# Shaping a minibinder against CoaBC

The target came from CoaBC, the bifunctional phosphopantothenoylcysteine decarboxylase/phosphopantothenate–cysteine ligase of a Chloroflexota bacterium.

Target sequence: MGKGGDLAGRTVVVSAGGTVEPIDPVRVITNHSSGKMGYALAEAARDRGADVVLVTAPTSLADPALVKVVQVRTAEEMGQAIQEHVTKADALVMAAAVADYRPTETAGQKIKKADDDLNISLAKTTDILKSAKGNFVRVGFAAESQNLVENAKAKVGSKNLDLIAANDITAEGSGFGSDTNKVTLIDRDLAVEELPLLNKYDVSNRILDRVKGLFRD

Starting binder, 71 residues: EAEVIQDKDFGDYNILIIEDGLIIAFPKDLGIKKARYEYDPEKNEITVYFDNGETITLRKLSDEENEAYFS

Predicted structure:
């Protein structure tokens, strides 16, 4: 059923897509994401009356109408864009697949000689959620293959989350690019709610129901 | 050891999925259809051998190096 208008007056920042970390002018490190979950979250929040900022790495998806879309490529760019928008936001939902590593330096030209190897050091990317400053509800995502509840609970604490949405990547219908997702929600009290297999728009509304209860008026 | 994947979501790019979920994307027009990689746990290095003869070595910074890099 419709949730229209219950987020009116709220600002929700959502990240989406897989970041792109250049190795050289032609090759990149990425974290593969269709963007469907983040785009569905942005659309659901919009439909409930929120002012939505969608900070997205490249996807093949059309921009949602009536959503402020901020296009980024790298994890660093995503972090900067998010920091700009969360200072006045009520919630940040990090649904993007942020690459875990980036090259410490990008080669200025593609290496074409077979006997001159390209050697690149990889730094860990900054944890955008942990580093973002402001008084907003913090929602993270995790993809897990084993010990989903235990691992997600640990991330709530270590990443200072109000809520984490953990999906079991081994569950039927939760694969990459799927229109559905099997998600477990865990809040900062470590209360666990296992959702049934739902389409991503319905998962988004279940997440936003929890976020609505967490706003820090 | 690894297969190059043509993925419609990446348009004119192919992808190579590496150990630990690292993914390298590169243009299809390079003509690369196969690649392999080797992981050296002592150096924490991944070496990727593309079938066009090119090689990339990726070294993950240690936790201490990573902290110094961002401090």
């Amino acid at each position: 059923m419709g949730k229209g208008g219950d987020l009116a007056g709220r600002t929700v920042v959502v990240s989406a897509g897989g970041t792109v970390e250049p190795i050289d002018p032609v090759r990149v490190i990425t974290n593969h994401s269709s963007g469907k979950m983040g785009y569905a979250l942005a659309e659901a929040a919009r439909d409930r009356g929120a002012d939505v900022v969608l900070v997205t790495a490249p996807t093949s998806l059309a921009d949602p109408a009536l959503v402020k879309v901020v296009q980024v490529r790298t994890a660093e760019e995503m972090g900067q864009a998010i920091q700009e928008h969360v200072t006045k936001a009520d919630a940040l939902v990090m649904a993007a697949a942020v690459a875990d590593y980036r090259p410490t330096e990008t080669a200025g030209q593609k290496i074409k000689k077979a006997d001159d190897d390209l050697n690149i050091s990889l730094a860990k990317t900054t944890d955008i959620l942990k580093s973002a400053k402001g008084n907003f509800v913090r929602v993270g995502f995790a993809a897990e293959s084993q010990n989903l509840v235990e691992n997600a609970k640990a991330k709530v604490g270590s990443k200072n989350l109000d809520l984490i949405a953990a999906n079991d990547i081994t569950a039927e219908g939760s694969g990459f690019g799927s229109d559905t997702n099997k998600v477990t929600l865990i809040d900062r009290d470590l209360a666990v709610e296992e959702l049934p297999l739902l389409n991503k728009y319905d998962v988004s509304n279940r997440i936003l129901d929890r976020v609505k209860g967490l706003f820090r008026d | 050891e690894a297969e190059v994947i043509q993925d419609k979501d990446f348009g004119d790019y192919n992808i190579l999925i590496i150990e630990d979920g690292l993914i390298i994307a590169f243009p299809k027009d390079l003509g690369i259809k196969k690649a392999r990689y080797e992981y050296d746990p002592e150096k924490n290095e991944i070496t990727v051998y593309f079938d066009n003869g090119e090689t990339i070595t990726l070294r993950k910074l240690s936790d201490e190096e990573n902290e110094a890099y961002f401090s």

The binder paired strands with two stretches of the target. Its third strand ran along target Val28 to Thr30, and its sixth along Leu118 to Leu122. A binder loop reached target His32, while the binder's helix lay against Arg102, Thr104, Ala123 and Lys124.

All structures and outcomes here are a model's predictions, and none has been checked by experiment. Each round mutated the baseline, the best design up to that point.

## The His32 loop and the helix

Round 1 tried Phe10Tyr, at a binder loop residue that rested on target Thr30 and His32. The variant was predicted to bind much like the baseline. Tyrosine hydrogen-bonded to the backbone of target Asn31 and Ser33 and touched His32 and Phe176, but left Thr30. The gains may have merely offset the loss, and Phe10 stayed.

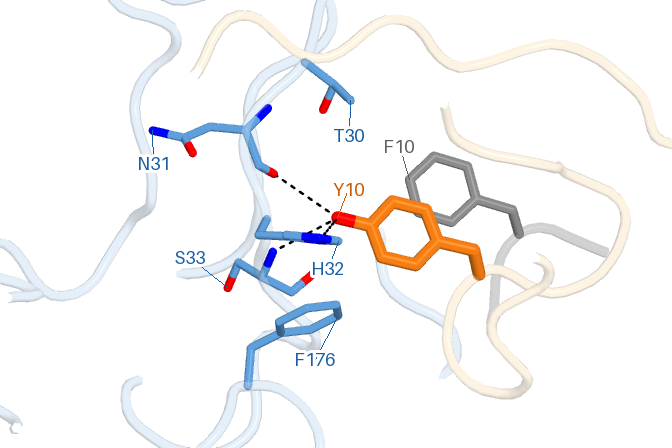
Phe10Tyr near target Thr30, Asn31, His32, Ser33 and Phe176, with the old side chain gray, the new one orange and target residues blue. The close-ups each come from a single predicted structure, whose polar contacts are dashed; the text follows the consensus of the predictions, so the two can differ.

Round 2 combined Ala25Val and Tyr69Lys. Binder Ala25 paired with the backbone of target Val28, while Tyr69, on the helix, hydrogen-bonded to Arg102 and the Thr104 backbone and lay against Thr104 and Ala123. Carrying both mutations, the binder formed a weaker predicted interaction, so neither was kept. Val25 held the pairing and added packing on Val28, but Lys69 retained only a contact with Thr104. Losing the tyrosine was the likelier cost, though the two effects could not be separated.

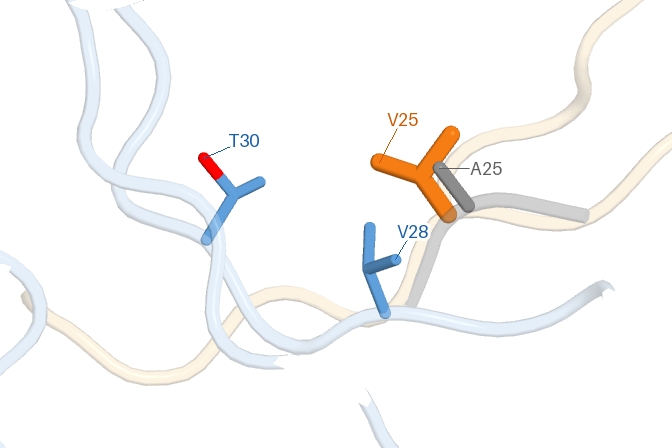
Ala25Val beside target Val28 and Thr30.

Round 3 made Phe70Tyr, where the binder's helix leaned on target Ala123 and Lys124. The change increased predicted affinity and became the baseline. The ring kept its packing, and the tyrosine also hydrogen-bonded to the Lys124 backbone. Supplying a polar partner without giving up ring contact probably explained the gain.

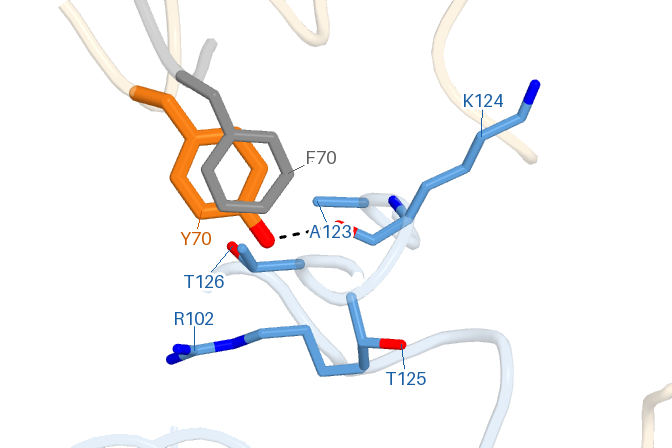
Phe70Tyr with target Arg102, Ala123, Lys124, Thr125 and Thr126.

Round 4 revisited Phe10Tyr on this baseline, where the phenylalanine still touched target Thr30 and His32. It left the binder about equally potent in the model and was set aside. Tyr10 touched His32 and bonded to the Asn31 backbone, while binder Tyr69 lost its bond to target Thr104. Again, an extra hydrogen bond at position 10 brought no net benefit.

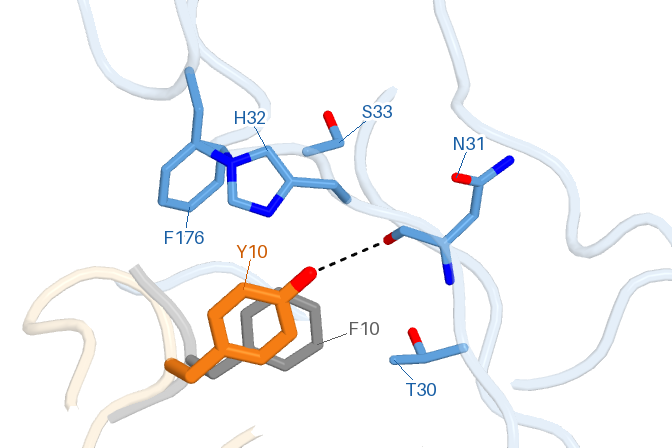
Phe10Tyr among target Thr30, Asn31, His32, Ser33 and Phe176.

## The sixth strand and the approach to the helix

Round 5 introduced Leu61Phe just beyond the binder's sixth strand. The leucine touched target Thr104, Leu122 and Ala123 and bonded to the Leu122 backbone. With the mutation, predicted affinity was preserved, and Leu61 stayed. Phenylalanine kept those contacts and added Ser121, suggesting room for a larger hydrophobic group but little reward for it.

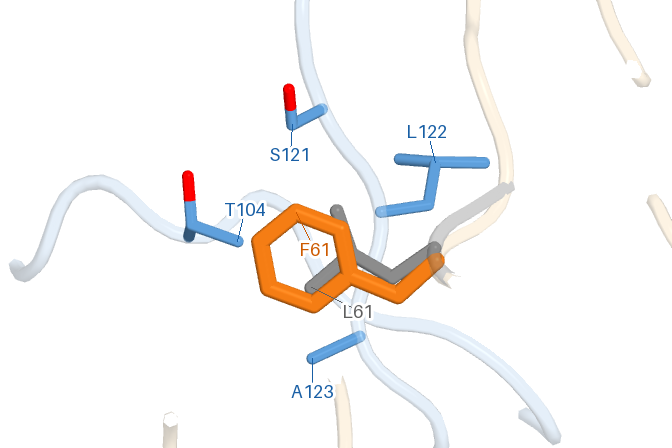
Leu61Phe against target Thr104, Ser121, Leu122 and Ala123.

Round 6 tested Asp63Ser, at a helix residue that formed a salt bridge with target Lys124. Variant and baseline were predicted to bind about the same, so the aspartate remained. Serine made no lasting contact with the target. The bridge was apparently worth little, as is common where water competes for both charges.

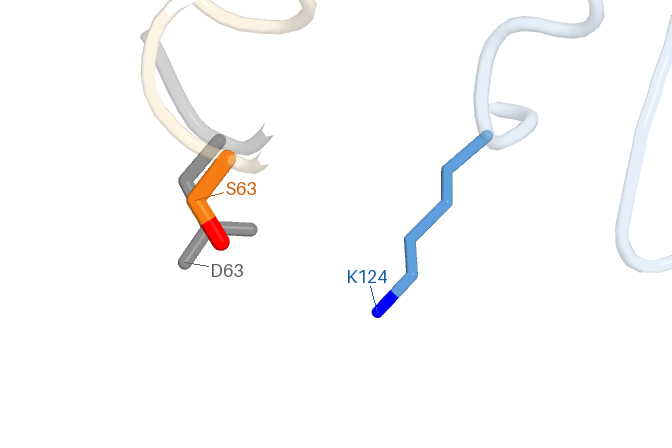
Asp63Ser near target Lys124.

Round 7 made Leu58Lys in the sixth strand, where leucine nestled against target Ile120 and Leu122. This variant was predicted to bind far more loosely and was dropped. The model could not place it reliably, so its contacts were unknown. Forcing a charge against hydrophobic side chains was a plausible cause.

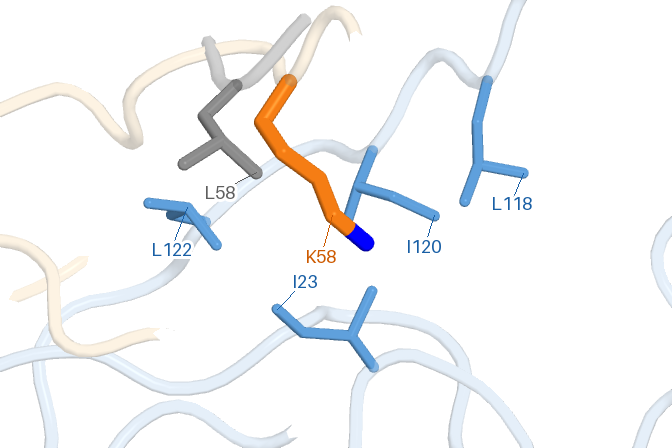
Leu58Lys overlaid on the earlier design's pose, with target Ile23, Leu118, Ile120 and Leu122.

Round 8 tried the opposite charge, Leu58Asp, at the same contact with target Ile120 and Leu122. Carrying it, the binder had a far weaker predicted interaction, again with no trustworthy pose, and Leu58 stayed. That both charges fared so badly suggested a need for nonpolar packing here, since burying either one means stripping away its water.

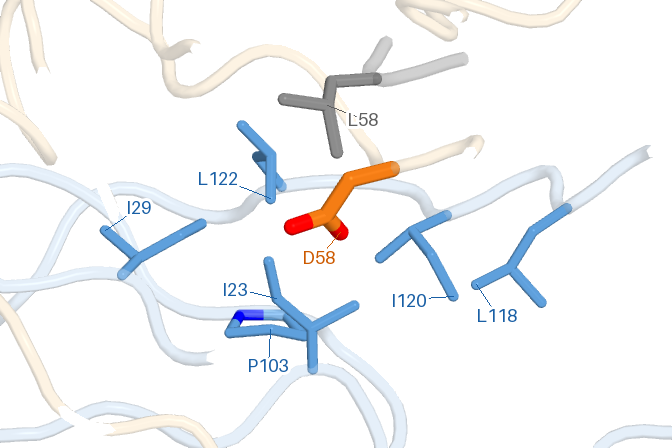
Leu58Asp overlaid on the earlier design's pose, with target Ile23, Ile29, Pro103, Leu118, Ile120 and Leu122.

## Around target Thr30 and His32

Round 9 made Asp7Ser, at a binder loop residue that touched and hydrogen-bonded to target His32. The change did not appreciably alter predicted affinity and was not kept. Serine only grazed the histidine, so the original bond seemed dispensable.

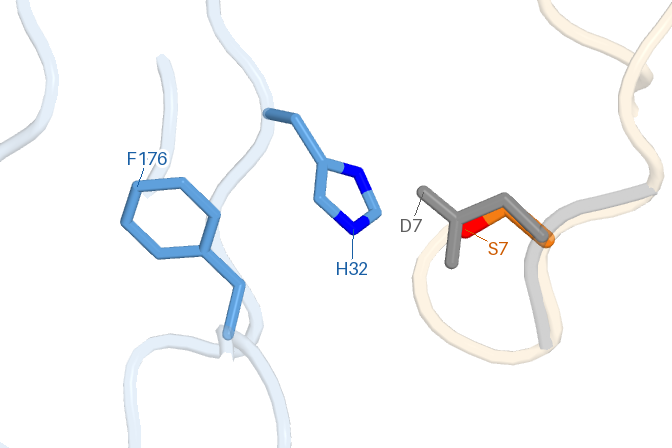
Asp7Ser near target His32 and Phe176.

Round 10 introduced Ile23Arg in the binder's third strand. The isoleucine paired with the backbone of target Thr30 and touched Thr30 and Asn31. The mutation left the binder's expected potency about the same, and the baseline stood. Arginine lost Asn31 but kept both Thr30 interactions, while binder Ile15 picked up target His32. Backbone pairing, which either side chain allowed, probably mattered most.

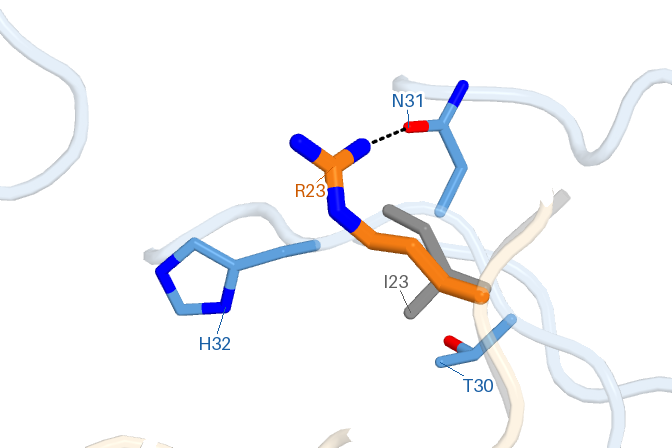
Binder Ile23Arg beside target Thr30, Asn31 and His32.

## The helix's aromatic residues

Round 11 tested Tyr69Arg, replacing the residue that bonded to target Arg102 and the Thr104 backbone and lay against Thr104 and Ala123. Here predicted affinity slipped, and the tyrosine was retained. Arginine still touched Ala123 but lost the hydrogen bonds and put a positive charge close to Arg102. Binder Tyr70 also lost its packing on Lys124. Repulsion and missing bonds likely both contributed, consistent with the lysine variant in round 2.

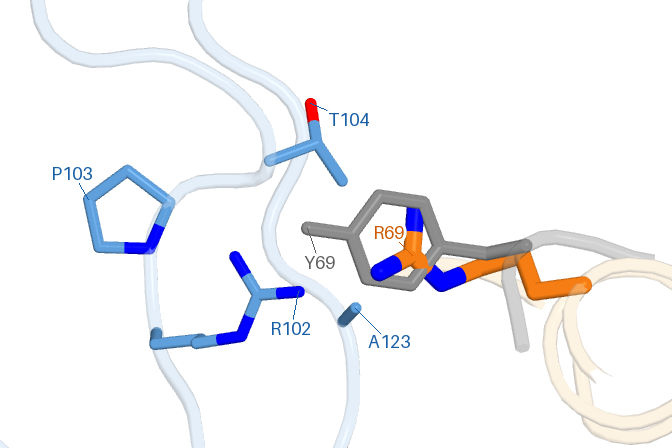
Tyr69Arg with target Arg102, Pro103, Thr104 and Ala123.

Round 12 tried Tyr70His, where tyrosine rested on target Ala123 and Lys124 and bonded to the Lys124 backbone. Variant and baseline came out about even in predicted binding, and Tyr70 stayed. Histidine gave up the packing but kept the hydrogen bond. Since phenylalanine could not offer that bond, it looked like the useful feature at this position.

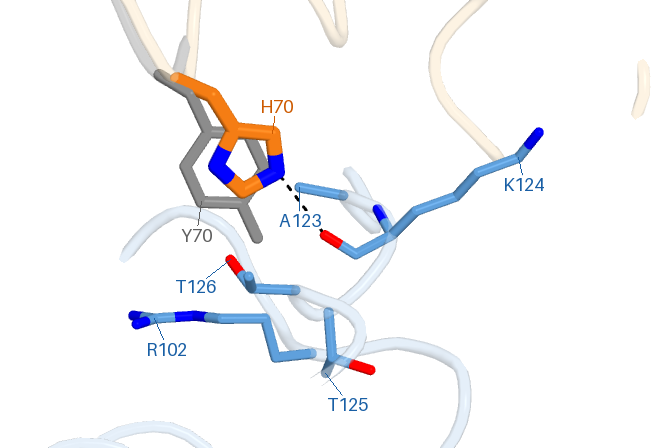
Tyr70His with target Arg102, Ala123, Lys124, Thr125 and Thr126.

## Across the strands and helix

Round 13 paired Ile56Val with Leu58Ile in the sixth strand. In the baseline, Ile56 touched target Leu118, and Leu58 touched Ile120 and Leu122. The variant was predicted to bind more loosely and was discarded. Both new residues kept the same partners, so their contacts did not explain the decline. Binder Leu22 lost target Leu122, hinting at a shifted fit, but neither mutation could be blamed alone.

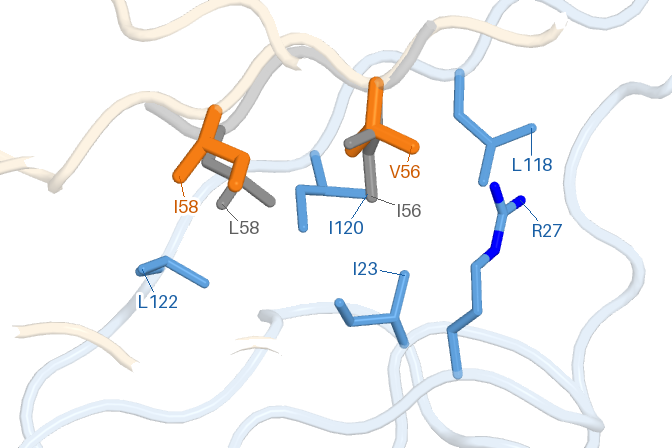
Ile56Val and Leu58Ile with target Ile23, Arg27, Leu118, Ile120 and Leu122.

Round 14 combined Asn66Ile and Tyr69Thr on the helix. Asn66 touched target Lys124 and bonded to its backbone, while Tyr69 engaged Arg102, Thr104 and Ala123. With both mutations, the predicted interaction was far weaker, and neither was kept. No reliable pose emerged. Isoleucine's side chain cannot hydrogen-bond and threonine lacks tyrosine's reach, so the helix may have lost its hold, though each mutation's share was unknown.

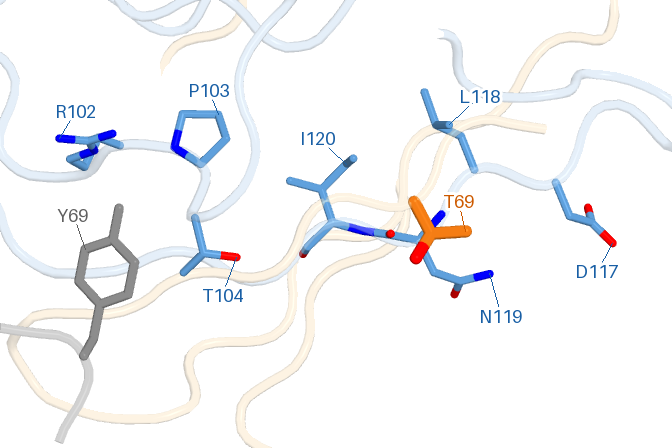
Tyr69Thr overlaid on the earlier design's pose, with target Arg102, Pro103, Thr104 and Asp117 through Ile120.

Round 15 made Phe26Trp and Ile56Leu. Binder Phe26, in the third strand, lay against target Arg27, and Ile56 touched Leu118. Together the changes increased predicted affinity, and both entered the baseline. Trp26 stayed on Arg27, while Leu56 reached target Ile23 as well as Leu118. Hydrogen bonds also appeared from binder Gly21 to target Asp100 and from binder Thr55 to target Asp117. A broader ring against arginine or fuller hydrophobic packing could have helped, but neither mutation was tested alone.

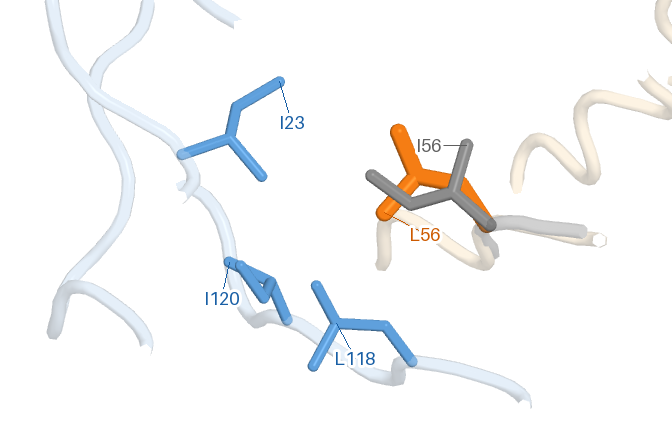
Ile56Leu against target Ile23, Leu118 and Ile120.

Round 16 tried Arg59Glu, at a sixth-strand residue whose backbone paired with target Ile120 and Leu122. The charge reversal left the binder about equally potent in the model and was not adopted. Glutamate preserved the pairing, and binder Thr57 gained a hydrogen bond to target Asn119. This position seemed to work through its backbone, whatever its charge.

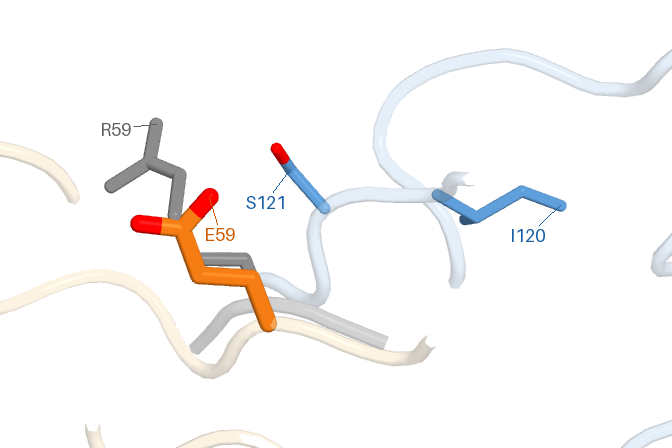
Arg59Glu beside target Ile120 and Ser121.

## What the target wants from a binder

The best design came from round 15 and carried Phe26Trp, Ile56Leu and Phe70Tyr. It was predicted to bind far better than the starting design, with a confidently modelled interface.

Final binder: EAEVIQDKDFGDYNILIIEDGLIIAWPKDLGIKKARYEYDPEKNEITVYFDNGETLTLRKLSDEENEAYYS

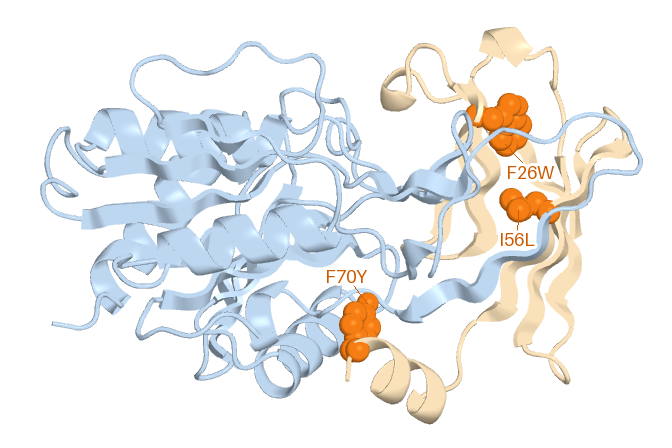
The final complex, with the target pale blue, the binder pale orange and side chains that differ from the start as orange spheres.

The predictions favored a binder that paired backbones with both target strands and laid nonpolar side chains against target Ile23, Leu118, Ile120 and Leu122. Leucine suited binder position 58, and leucine at 56 did well together with tryptophan at 26, facing target Arg27.

On the helix, they favored tyrosine at 69 to reach target Arg102 and Thr104, and a residue at 70, such as tyrosine or histidine, that could hydrogen-bond to the Lys124 backbone. Asn66 also bonded there and seemed prudent to keep, though it was never changed alone. Binder positions 7, 10, 23, 59, 61 and 63 tolerated the substitutions tried without gaining from them.

The predictions argued against either charge at position 58, the pairing of Val56 with Ile58, and replacing Tyr69, particularly with a positive side chain next to target Arg102.